A helical minibinder against a bacterial IS110 family transposase

The starting design is a 73-residue minibinder whose two helices lie against a bacterial IS110 family transposase, in a sequence that may represent only one domain of that protein. Structures and changes in binding are all computed here, and none has been measured.

Target sequence: MERYIGLDAHATSCTFAVLSERGRRLDSAVVETNGHALVKFLRGVPGDKHLCLEEGTQSAWLYEVLQGHVRELVVTHAYERKRGPKDDQRDAFHLANSLRLGAVSPVYKDRGQLSELRAHADVYAKLVTDVVRA

Starting design: NLEKAVKEYNEALEKFAELTFEFLKALNEAEENGDEEAEEEAYKLYDEALDAEMEVMDKQDKVFDEMDKEAQQ

This is the structural model for those sequences.
Amino acid sequence: MERYIGLDAHATSCTFAVLSERGRRLDSAVVETNGHALVKFLRGVPGDKHLCLEEGTQSAWLYEVLQGHVRELVVTHAYERKRGPKDDQRDAFHLANSLRLGAVSPVYKDRGQLSELRAHADVYAKLVTDVVRA
Amino acid sequence: NLEKAVKEYNEALEKFAELTFEFLKALNEAEENGDEEAEEEAYKLYDEALDAEMEVMDKQDKVFDEMDKEAQQ
Repeated sequence: MERYIGLDAHATSCTFAVLSERGRRLDSAVVETNGHALVKFLRGVPGDKHLCLEEGTQSAWLYEVLQGHVRELVVTHAYERKRGPKDDQRDAFHLANSLRLGAVSPVYKDRGQLSELRAHADVYAKLVTDVVRA
Repeated sequence: NLEKAVKEYNEALEKFAELTFEFLKALNEAEENGDEEAEEEAYKLYDEALDAEMEVMDKQDKVFDEMDKEAQQ
């Protein structure tokens, strides 16, 4: 079974979100930002794990620590500016859902990359059609 | 019932897609013009789009629940 996981990482805490392959929300948790705690959470998630996190100051070490504990780890492009109170749970589910839908791409150089978000919108347009046929 | 759940899911998807598209358009224009104030306004649409995505997930869960109920008939 497949699990799609988003990780919204901050300096002292991270928020995980877990989706089923069909997109049902299964779990969310706040975990201290340290390798042991993060790996412990991932070990508790069953099945083939697909993890997504945003590029940022912590993404390199998170990749190093976590890649061996998941089947797939994608570091995706981050939008540089977010306004107002942040919702870490919402953001973590967005990352998990983006990976589940294939609406991500590994980003090494590009800030504010419009093509990724356009792909996200295109995937959702396809989903409207597919749900009607189901 | 399933038909109603699917309709609400589709409506939520349309709202999310519209907000996402409006965000992308506004952000692209702001960046082309070097307009920092317009860029800040565009990111309000980003937040609205992410909130709409959460509503899509709510409606999708309801579609799954209704499908399960009909499978038990």

The binder's first helix lays Leu13, Phe16, Thr20, Phe23 and Leu24 along the target helix that carries Leu114, Leu117 and Tyr124. Its second helix crosses the target's Arg90, Phe93, His94 and Asn97 and reaches a loop running from Arg22 to Arg25, pairing acidic side chains with arginines along the way. Each trial modifies the current lead, initially this design, and is compared with it. Substituted residues always belong to the binder, and the partners they touch belong to the target.

The first trial changes Leu50 to Ile and Asp68 to Ser, both in the second helix. Leu50 rests against Arg90 and His94, while Asp68 only grazes Arg24. The predicted effect is strongly negative. The binder can no longer be placed with confidence, so there are no new contacts to interpret, and neither substitution can be singled out.

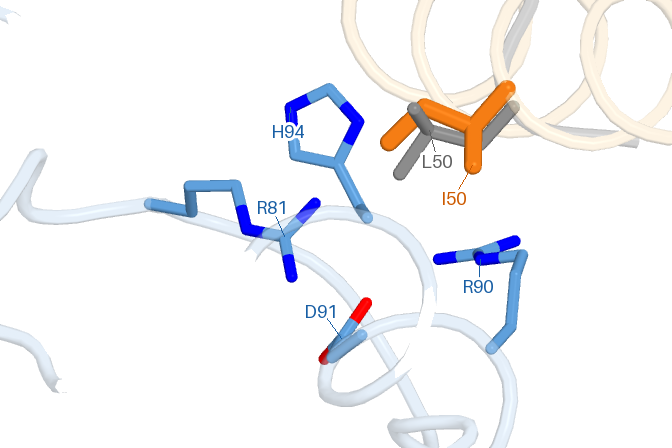
Leu50 to Ile near the target's Arg90 and His94, with the old side chain gray, the new one orange and target residues blue. Throughout, dashed lines are the polar contacts of just the one model drawn; only those that persist from model to model count as bonds in the text.

The next trial changes Glu53 to Trp, midway along the second helix, where the glutamate hydrogen-bonds to His94 and Asn97. A large loss is predicted, again without a reliable binding arrangement. A bulky indole probably cannot stand in for a carboxylate among these polar partners.

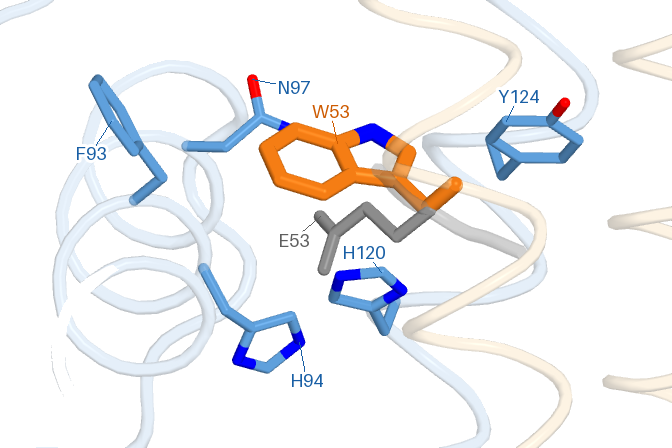
Glu53 to Trp beside the target's His94, Asn97, His120 and Tyr124.

Farther along that helix, Asp61 to Asn replaces a residue that forms a salt bridge with Arg25. The substitution is predicted to be beneficial, and this design becomes the current lead. Asn61 hydrogen-bonds to the backbone of Arg22 and Gly23 and lies against Arg24, while several contacts elsewhere rearrange. An amide can donate hydrogen bonds to backbone carbonyls, which a carboxylate cannot, and this may outweigh the lost charge pair.

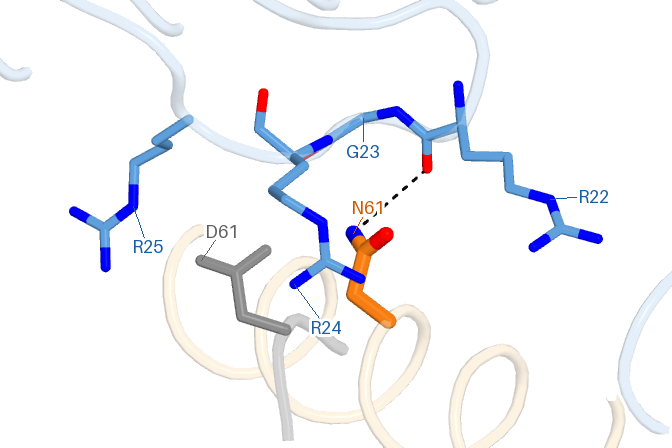
Asp61 to Asn at the target loop from Arg22 to Arg25.

In the first helix, Tyr9 to Phe removes the hydroxyl from a residue that touches Tyr124 and Val128 and hydrogen-bonds to the Tyr124 backbone. The change is predicted to be neutral and is not kept. The ring retains both packing partners, suggesting that the hydrogen bond adds little.

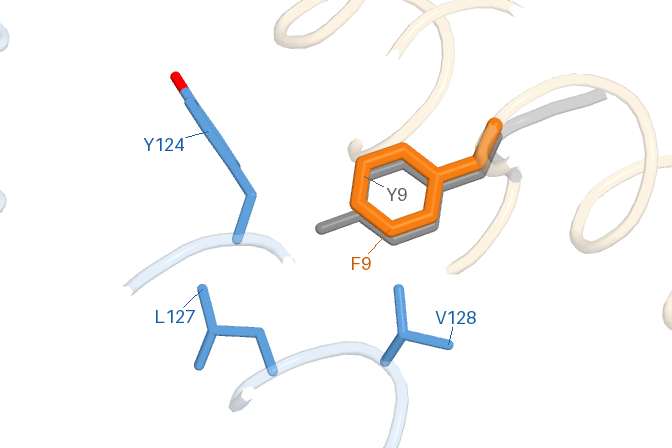
Tyr9 to Phe beside the target's Tyr124 and Val128.

Phe23 to Leu alters a first-helix residue seated on Leu114 and Leu117. This variant is predicted to bind far more weakly. The binder slides along the target helix, bringing Leu23 to Ala121 and its own Phe16 to Val128. The broad phenyl ring may be what holds the two helices in register.

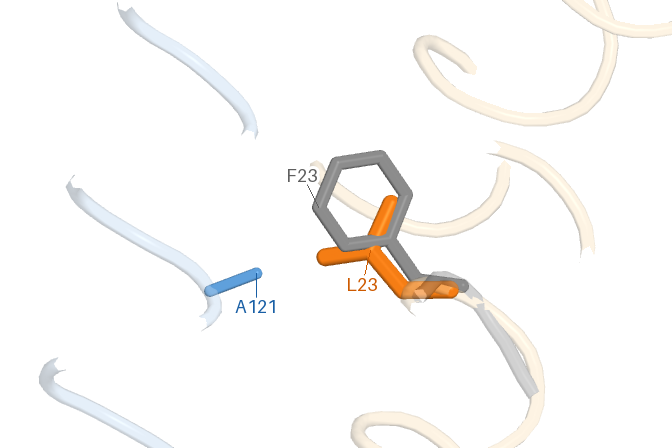
Phe23 to Leu near the target's Ala121, with the old binder superimposed on the new pose.

Another trial combines Phe16 to Tyr with Met57 to Phe. Phe16 nestles among Leu117, His120, Ala121 and Tyr124, and Met57, on the second helix, touches Leu19 and Asn97. Together the substitutions are predicted to weaken binding. The binder moves, and although Phe57 adds Arg25 and Phe93 as partners, Tyr16 leaves its site and only brushes His94 and Asn97. Either the added hydroxyl or the added ring could have displaced it.

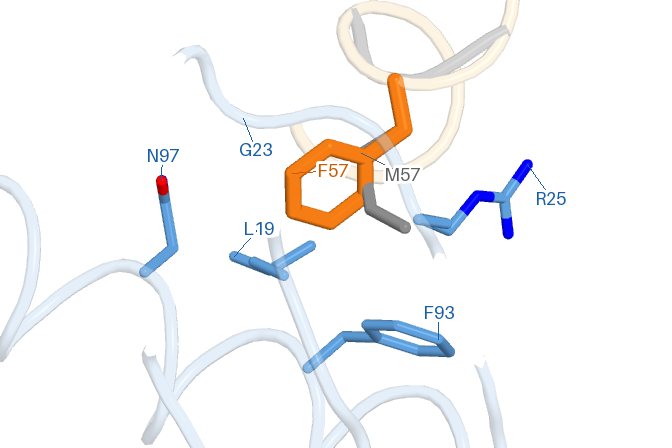
Met57 to Phe among the target's Leu19, Arg25, Phe93 and Asn97, with the old binder superimposed on the new pose.

Leu50 to Asn is then paired with Phe64 to Tyr. The leucine lies on Arg90 and His94, and the phenylalanine, near the end of the second helix, lies on Arg22. The predicted effect is negative. Asn50 keeps Arg90 and hydrogen-bonds to His94, while Tyr64 stays against Arg22. Losing nonpolar surface at position 50 may cost more than the new bond repays, though the tyrosine could also contribute.

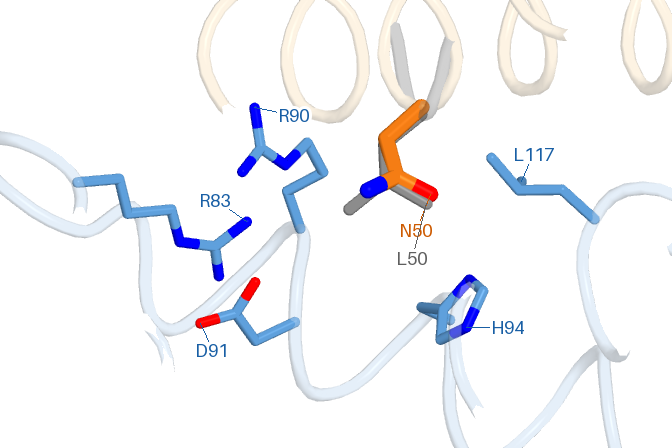
Leu50 to Asn beside the target's Arg90 and His94.

At the neighboring position, Asp51 to Val replaces a salt-bridge partner of Arg90. This is predicted to be deleterious. Valine still touches the arginine but cannot balance its charge, the likeliest reason for the loss. A distant salt bridge between the binder's Glu36 and the target's Lys82 also disappears.

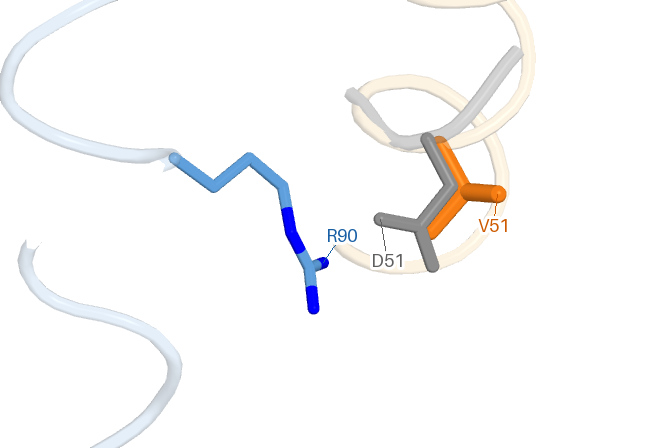
Asp51 to Val next to the target's Arg90.

Lys44 to Glu reverses the charge of a second-helix residue with no consistent partner on the target. Predicted binding is essentially unchanged, and the current lead stands. The glutamate finds no lasting partner either, so an acid apparently gains little merely from facing a basic target.

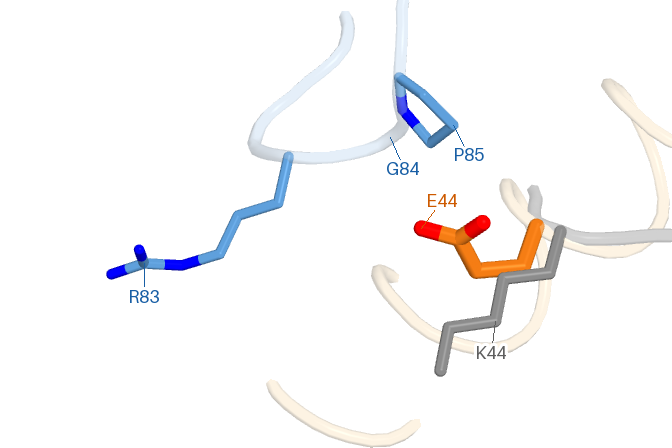
Lys44 to Glu near the target's Arg83, Gly84 and Pro85.

Tyr9 to Trp enlarges the ring that touches Val128 and Tyr124 and bonds to the latter's backbone. The predicted loss is large. The indole leaves Tyr124 for Leu127, Val128 and Val131, and the binder's Asp47 loses a backbone hydrogen bond with Arg90. Since phenylalanine is tolerated, excess bulk is a likelier cause than the missing hydroxyl.

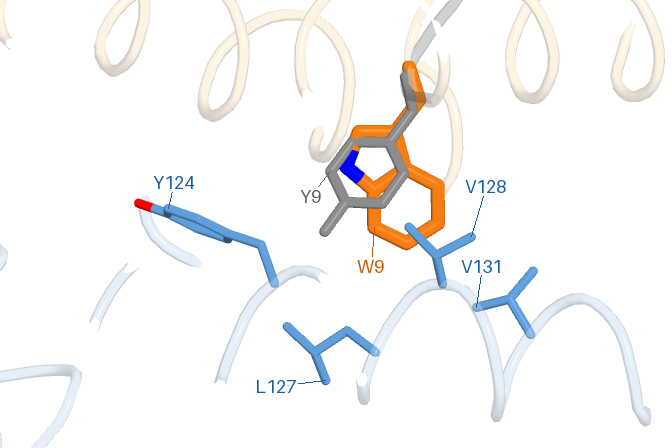
Tyr9 to Trp among the target's Tyr124, Leu127, Val128 and Val131.

Lys44 to Ala shortens the lysine that lacks a regular target contact. The substitution is predicted to be neutral and is set aside. Alanine also stays clear of the target, consistent with a position indifferent to both charge and length.

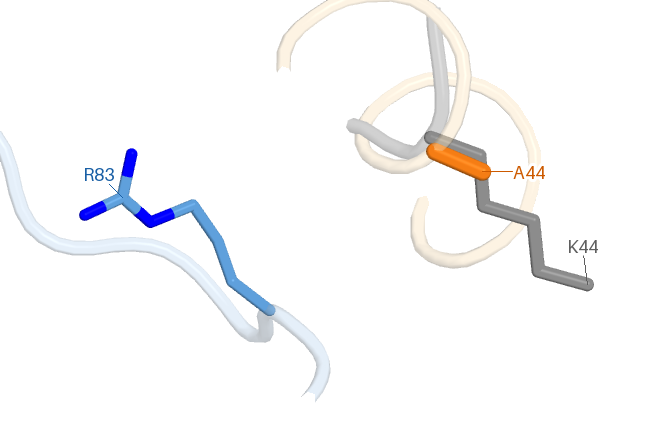
Lys44 to Ala near the target's Arg83.

Tyr46 to His and Met54 to Trp come together in the second helix. Tyr46 spans Tyr79, Arg81, Gln113 and Leu117, and Met54 touches Arg25 and Phe93. The pair is predicted to weaken binding. His46 retains only Tyr79, whereas Trp54 adds Gln89 and Arg90 to the methionine's partners. The smaller ring may give up useful packing, or the larger one may crowd its neighbors, and the trial cannot distinguish them.

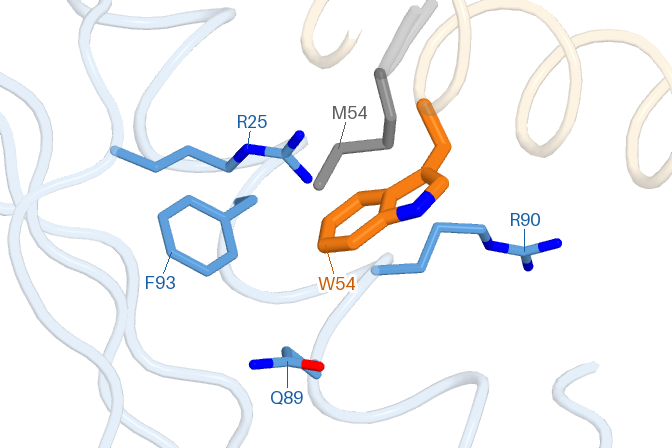
Met54 to Trp among the target's Arg25, Gln89, Arg90 and Phe93.

The following trial changes Phe23 to Tyr and Phe64 to Leu. The former ring covers Leu114 and Leu117, and the latter meets Arg22. The result is a predicted loss. Leu64 still reaches Arg22, but Tyr23 holds no stable contact, and the binder's Asn61 loses its bond to the Arg22 backbone. A hydroxyl may be unwelcome against the target's leucines, although either substitution could be responsible.

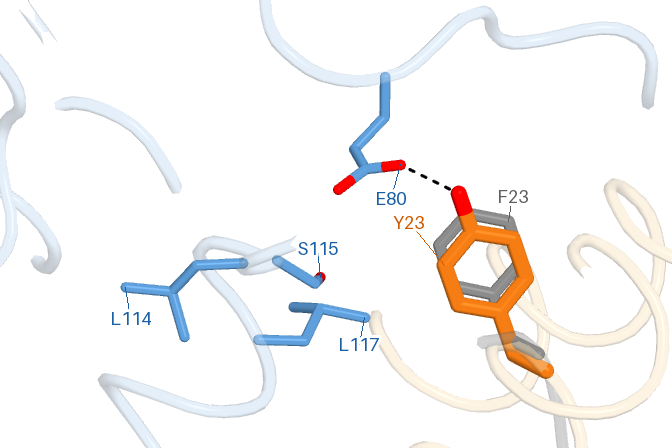
Phe23 to Tyr near the target's Leu114 and Leu117.

Glu40 to Ala removes a second-helix acid that, in the current lead, only skims Lys82 and Arg83. No appreciable change in binding is predicted, and the glutamate stays. Alanine makes the same glancing contacts, suggesting that the charge contributes little.

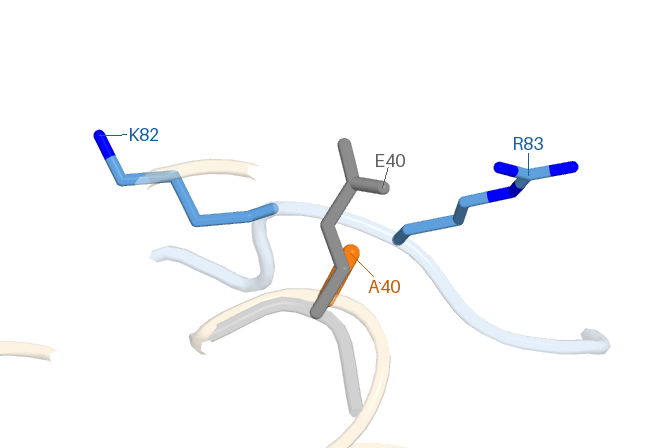
Glu40 to Ala near the target's Lys82 and Arg83.

Tyr9 to Phe returns alongside Leu24 to Ala, both in the first helix. Tyr9 lies against Val128 and Tyr124, with its bond to the Tyr124 backbone, and Leu24 touches Leu114. This design is predicted to bind much more tightly, and it becomes the current lead with both substitutions. Phe9 keeps Val128 and Ala24 keeps Leu114, while the binder's Leu27 gains packing and a backbone hydrogen bond with Arg111, and its Tyr43 reaches Lys82. Because Phe9 alone is predicted to be neutral, the gain points to Ala24, by itself or in concert with Phe9. A smaller side chain may let that end of the helix settle closer to the target.

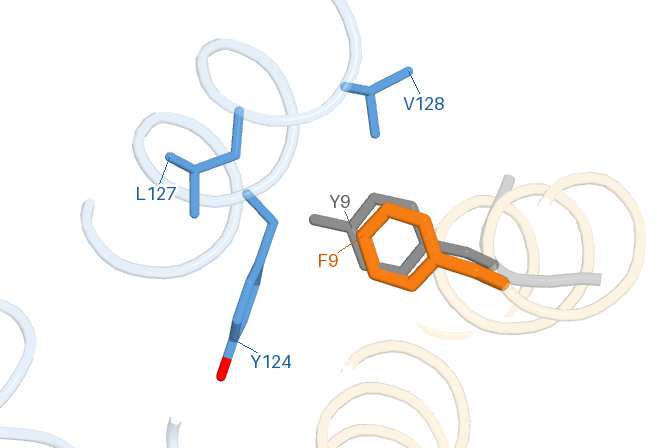
Tyr9 to Phe beside the target's Tyr124, Leu127 and Val128.

Asn61 to Tyr replaces the amide that bonds to the backbone of Arg22 and Gly23 and lies against Arg24. The predicted effect is strongly negative. Tyr61 touches and hydrogen-bonds to Arg24, but the earlier backbone bonds vanish, as do the links from the binder's Asp65 to Arg24 and from its Leu27 to Arg111. The ring is probably too long to fit the loop as asparagine does.

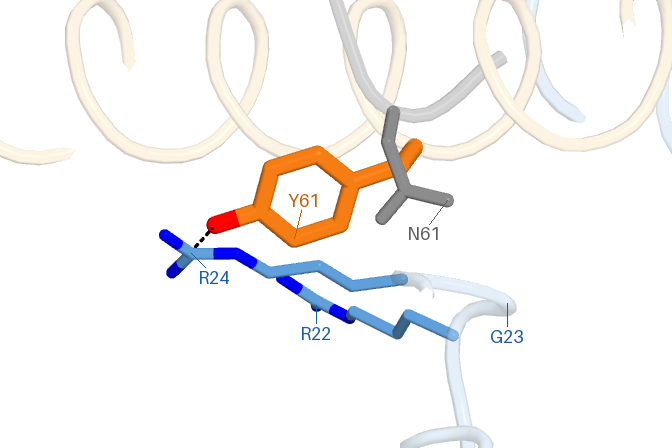
Asn61 to Tyr beside the target's Arg22, Gly23 and Arg24.

Met57 to Leu exchanges the side chain that meets Leu19 and Asn97. It is predicted to be neutral, and methionine is retained. Leucine keeps both partners, so a medium-sized nonpolar residue seems sufficient.

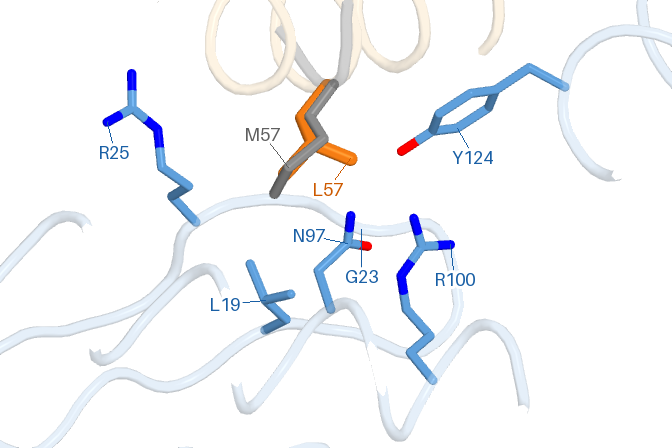
Met57 to Leu near the target's Leu19 and Asn97.

Tyr43 to Leu and Val56 to Ile are made together in the second helix. Tyr43 lies against Lys82, Arg83 and Gln113, and Val56 against Tyr124. The combination is predicted to be highly deleterious. The binder slips, with Leu43 now on Gln113 and Leu117, Ile56 out of regular contact, and the binder's Phe16 displaced to Leu127 and Val128. The lost ring may have been an anchor, or the extra carbon at position 56 may not fit.

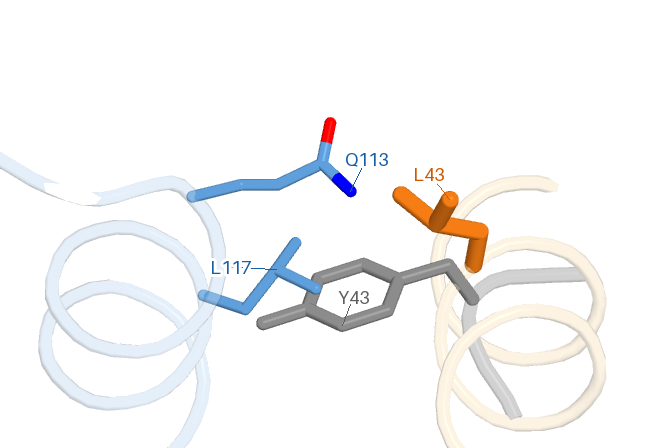
Tyr43 to Leu near the target's Gln113 and Leu117, with the old binder superimposed on the new pose.

In the first helix, Leu13 to Phe enlarges a residue that rests on Tyr124. A large loss is predicted. Phe13 adds Ala121 and Ala125 as partners, yet the binder's Leu27 loses its backbone bond with Arg111. The ring may prop the helices apart, so that touching more residues yields a poorer fit.

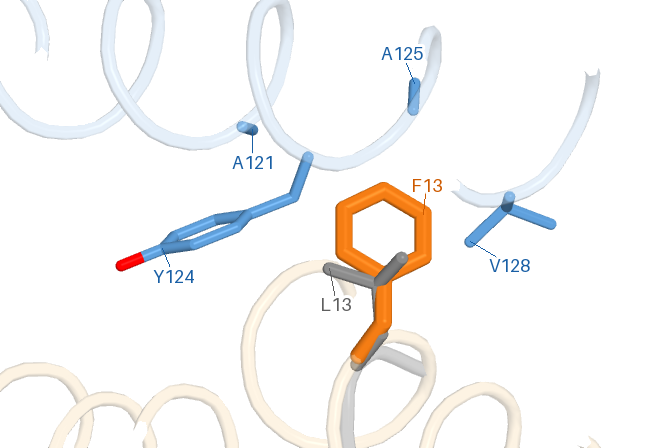
Leu13 to Phe beside the target's Ala121, Tyr124 and Ala125.

The best design overall carries Tyr9 to Phe, Leu24 to Ala and Asp61 to Asn. It is predicted to bind far more tightly than the starting design, with a confidently modelled interface.

Final design: NLEKAVKEFNEALEKFAELTFEFAKALNEAEENGDEEAEEEAYKLYDEALDAEMEVMDKQNKVFDEMDKEAQQ

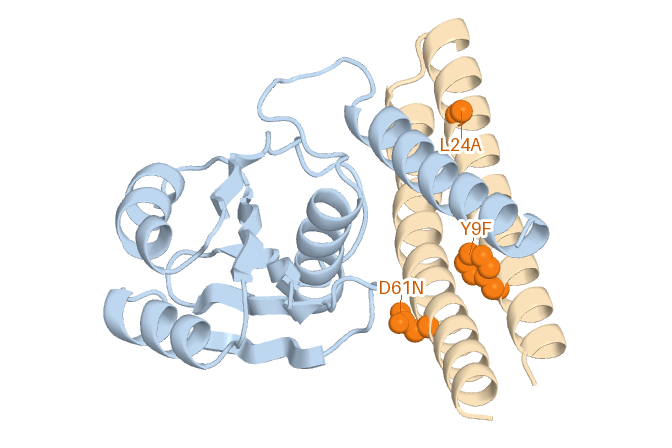
The whole final complex, with the target pale blue, the binder pale orange and side chains that differ from the start as orange spheres.

Along the target helix from Leu114 to Val128, the predictions favor closely sized nonpolar side chains on the binder: leucine at 13, phenylalanine at 23, and alanine at 24 together with phenylalanine at 9. This arrangement lets the binder's Leu27, Asn28 and Glu31 reach the target's Arg111. On the second helix they favor Glu53 among the target's Asn97, His120 and Tyr124, an acid at 51 for Arg90, and a compact amide at 61 for the loop backbone at Arg22 and Gly23. Keeping the binder's Phe16, Tyr43, Tyr46, Leu50, Met54, Val56 and Phe64 also looks prudent, though they are changed only in pairs. Positions 40 and 44 appear permissive, and 57 accepts methionine or leucine. The predictions weigh against larger aromatic side chains at 9, 13, 53 and 61, against trading the ring at 23 for leucine, and against removing the charge at 51.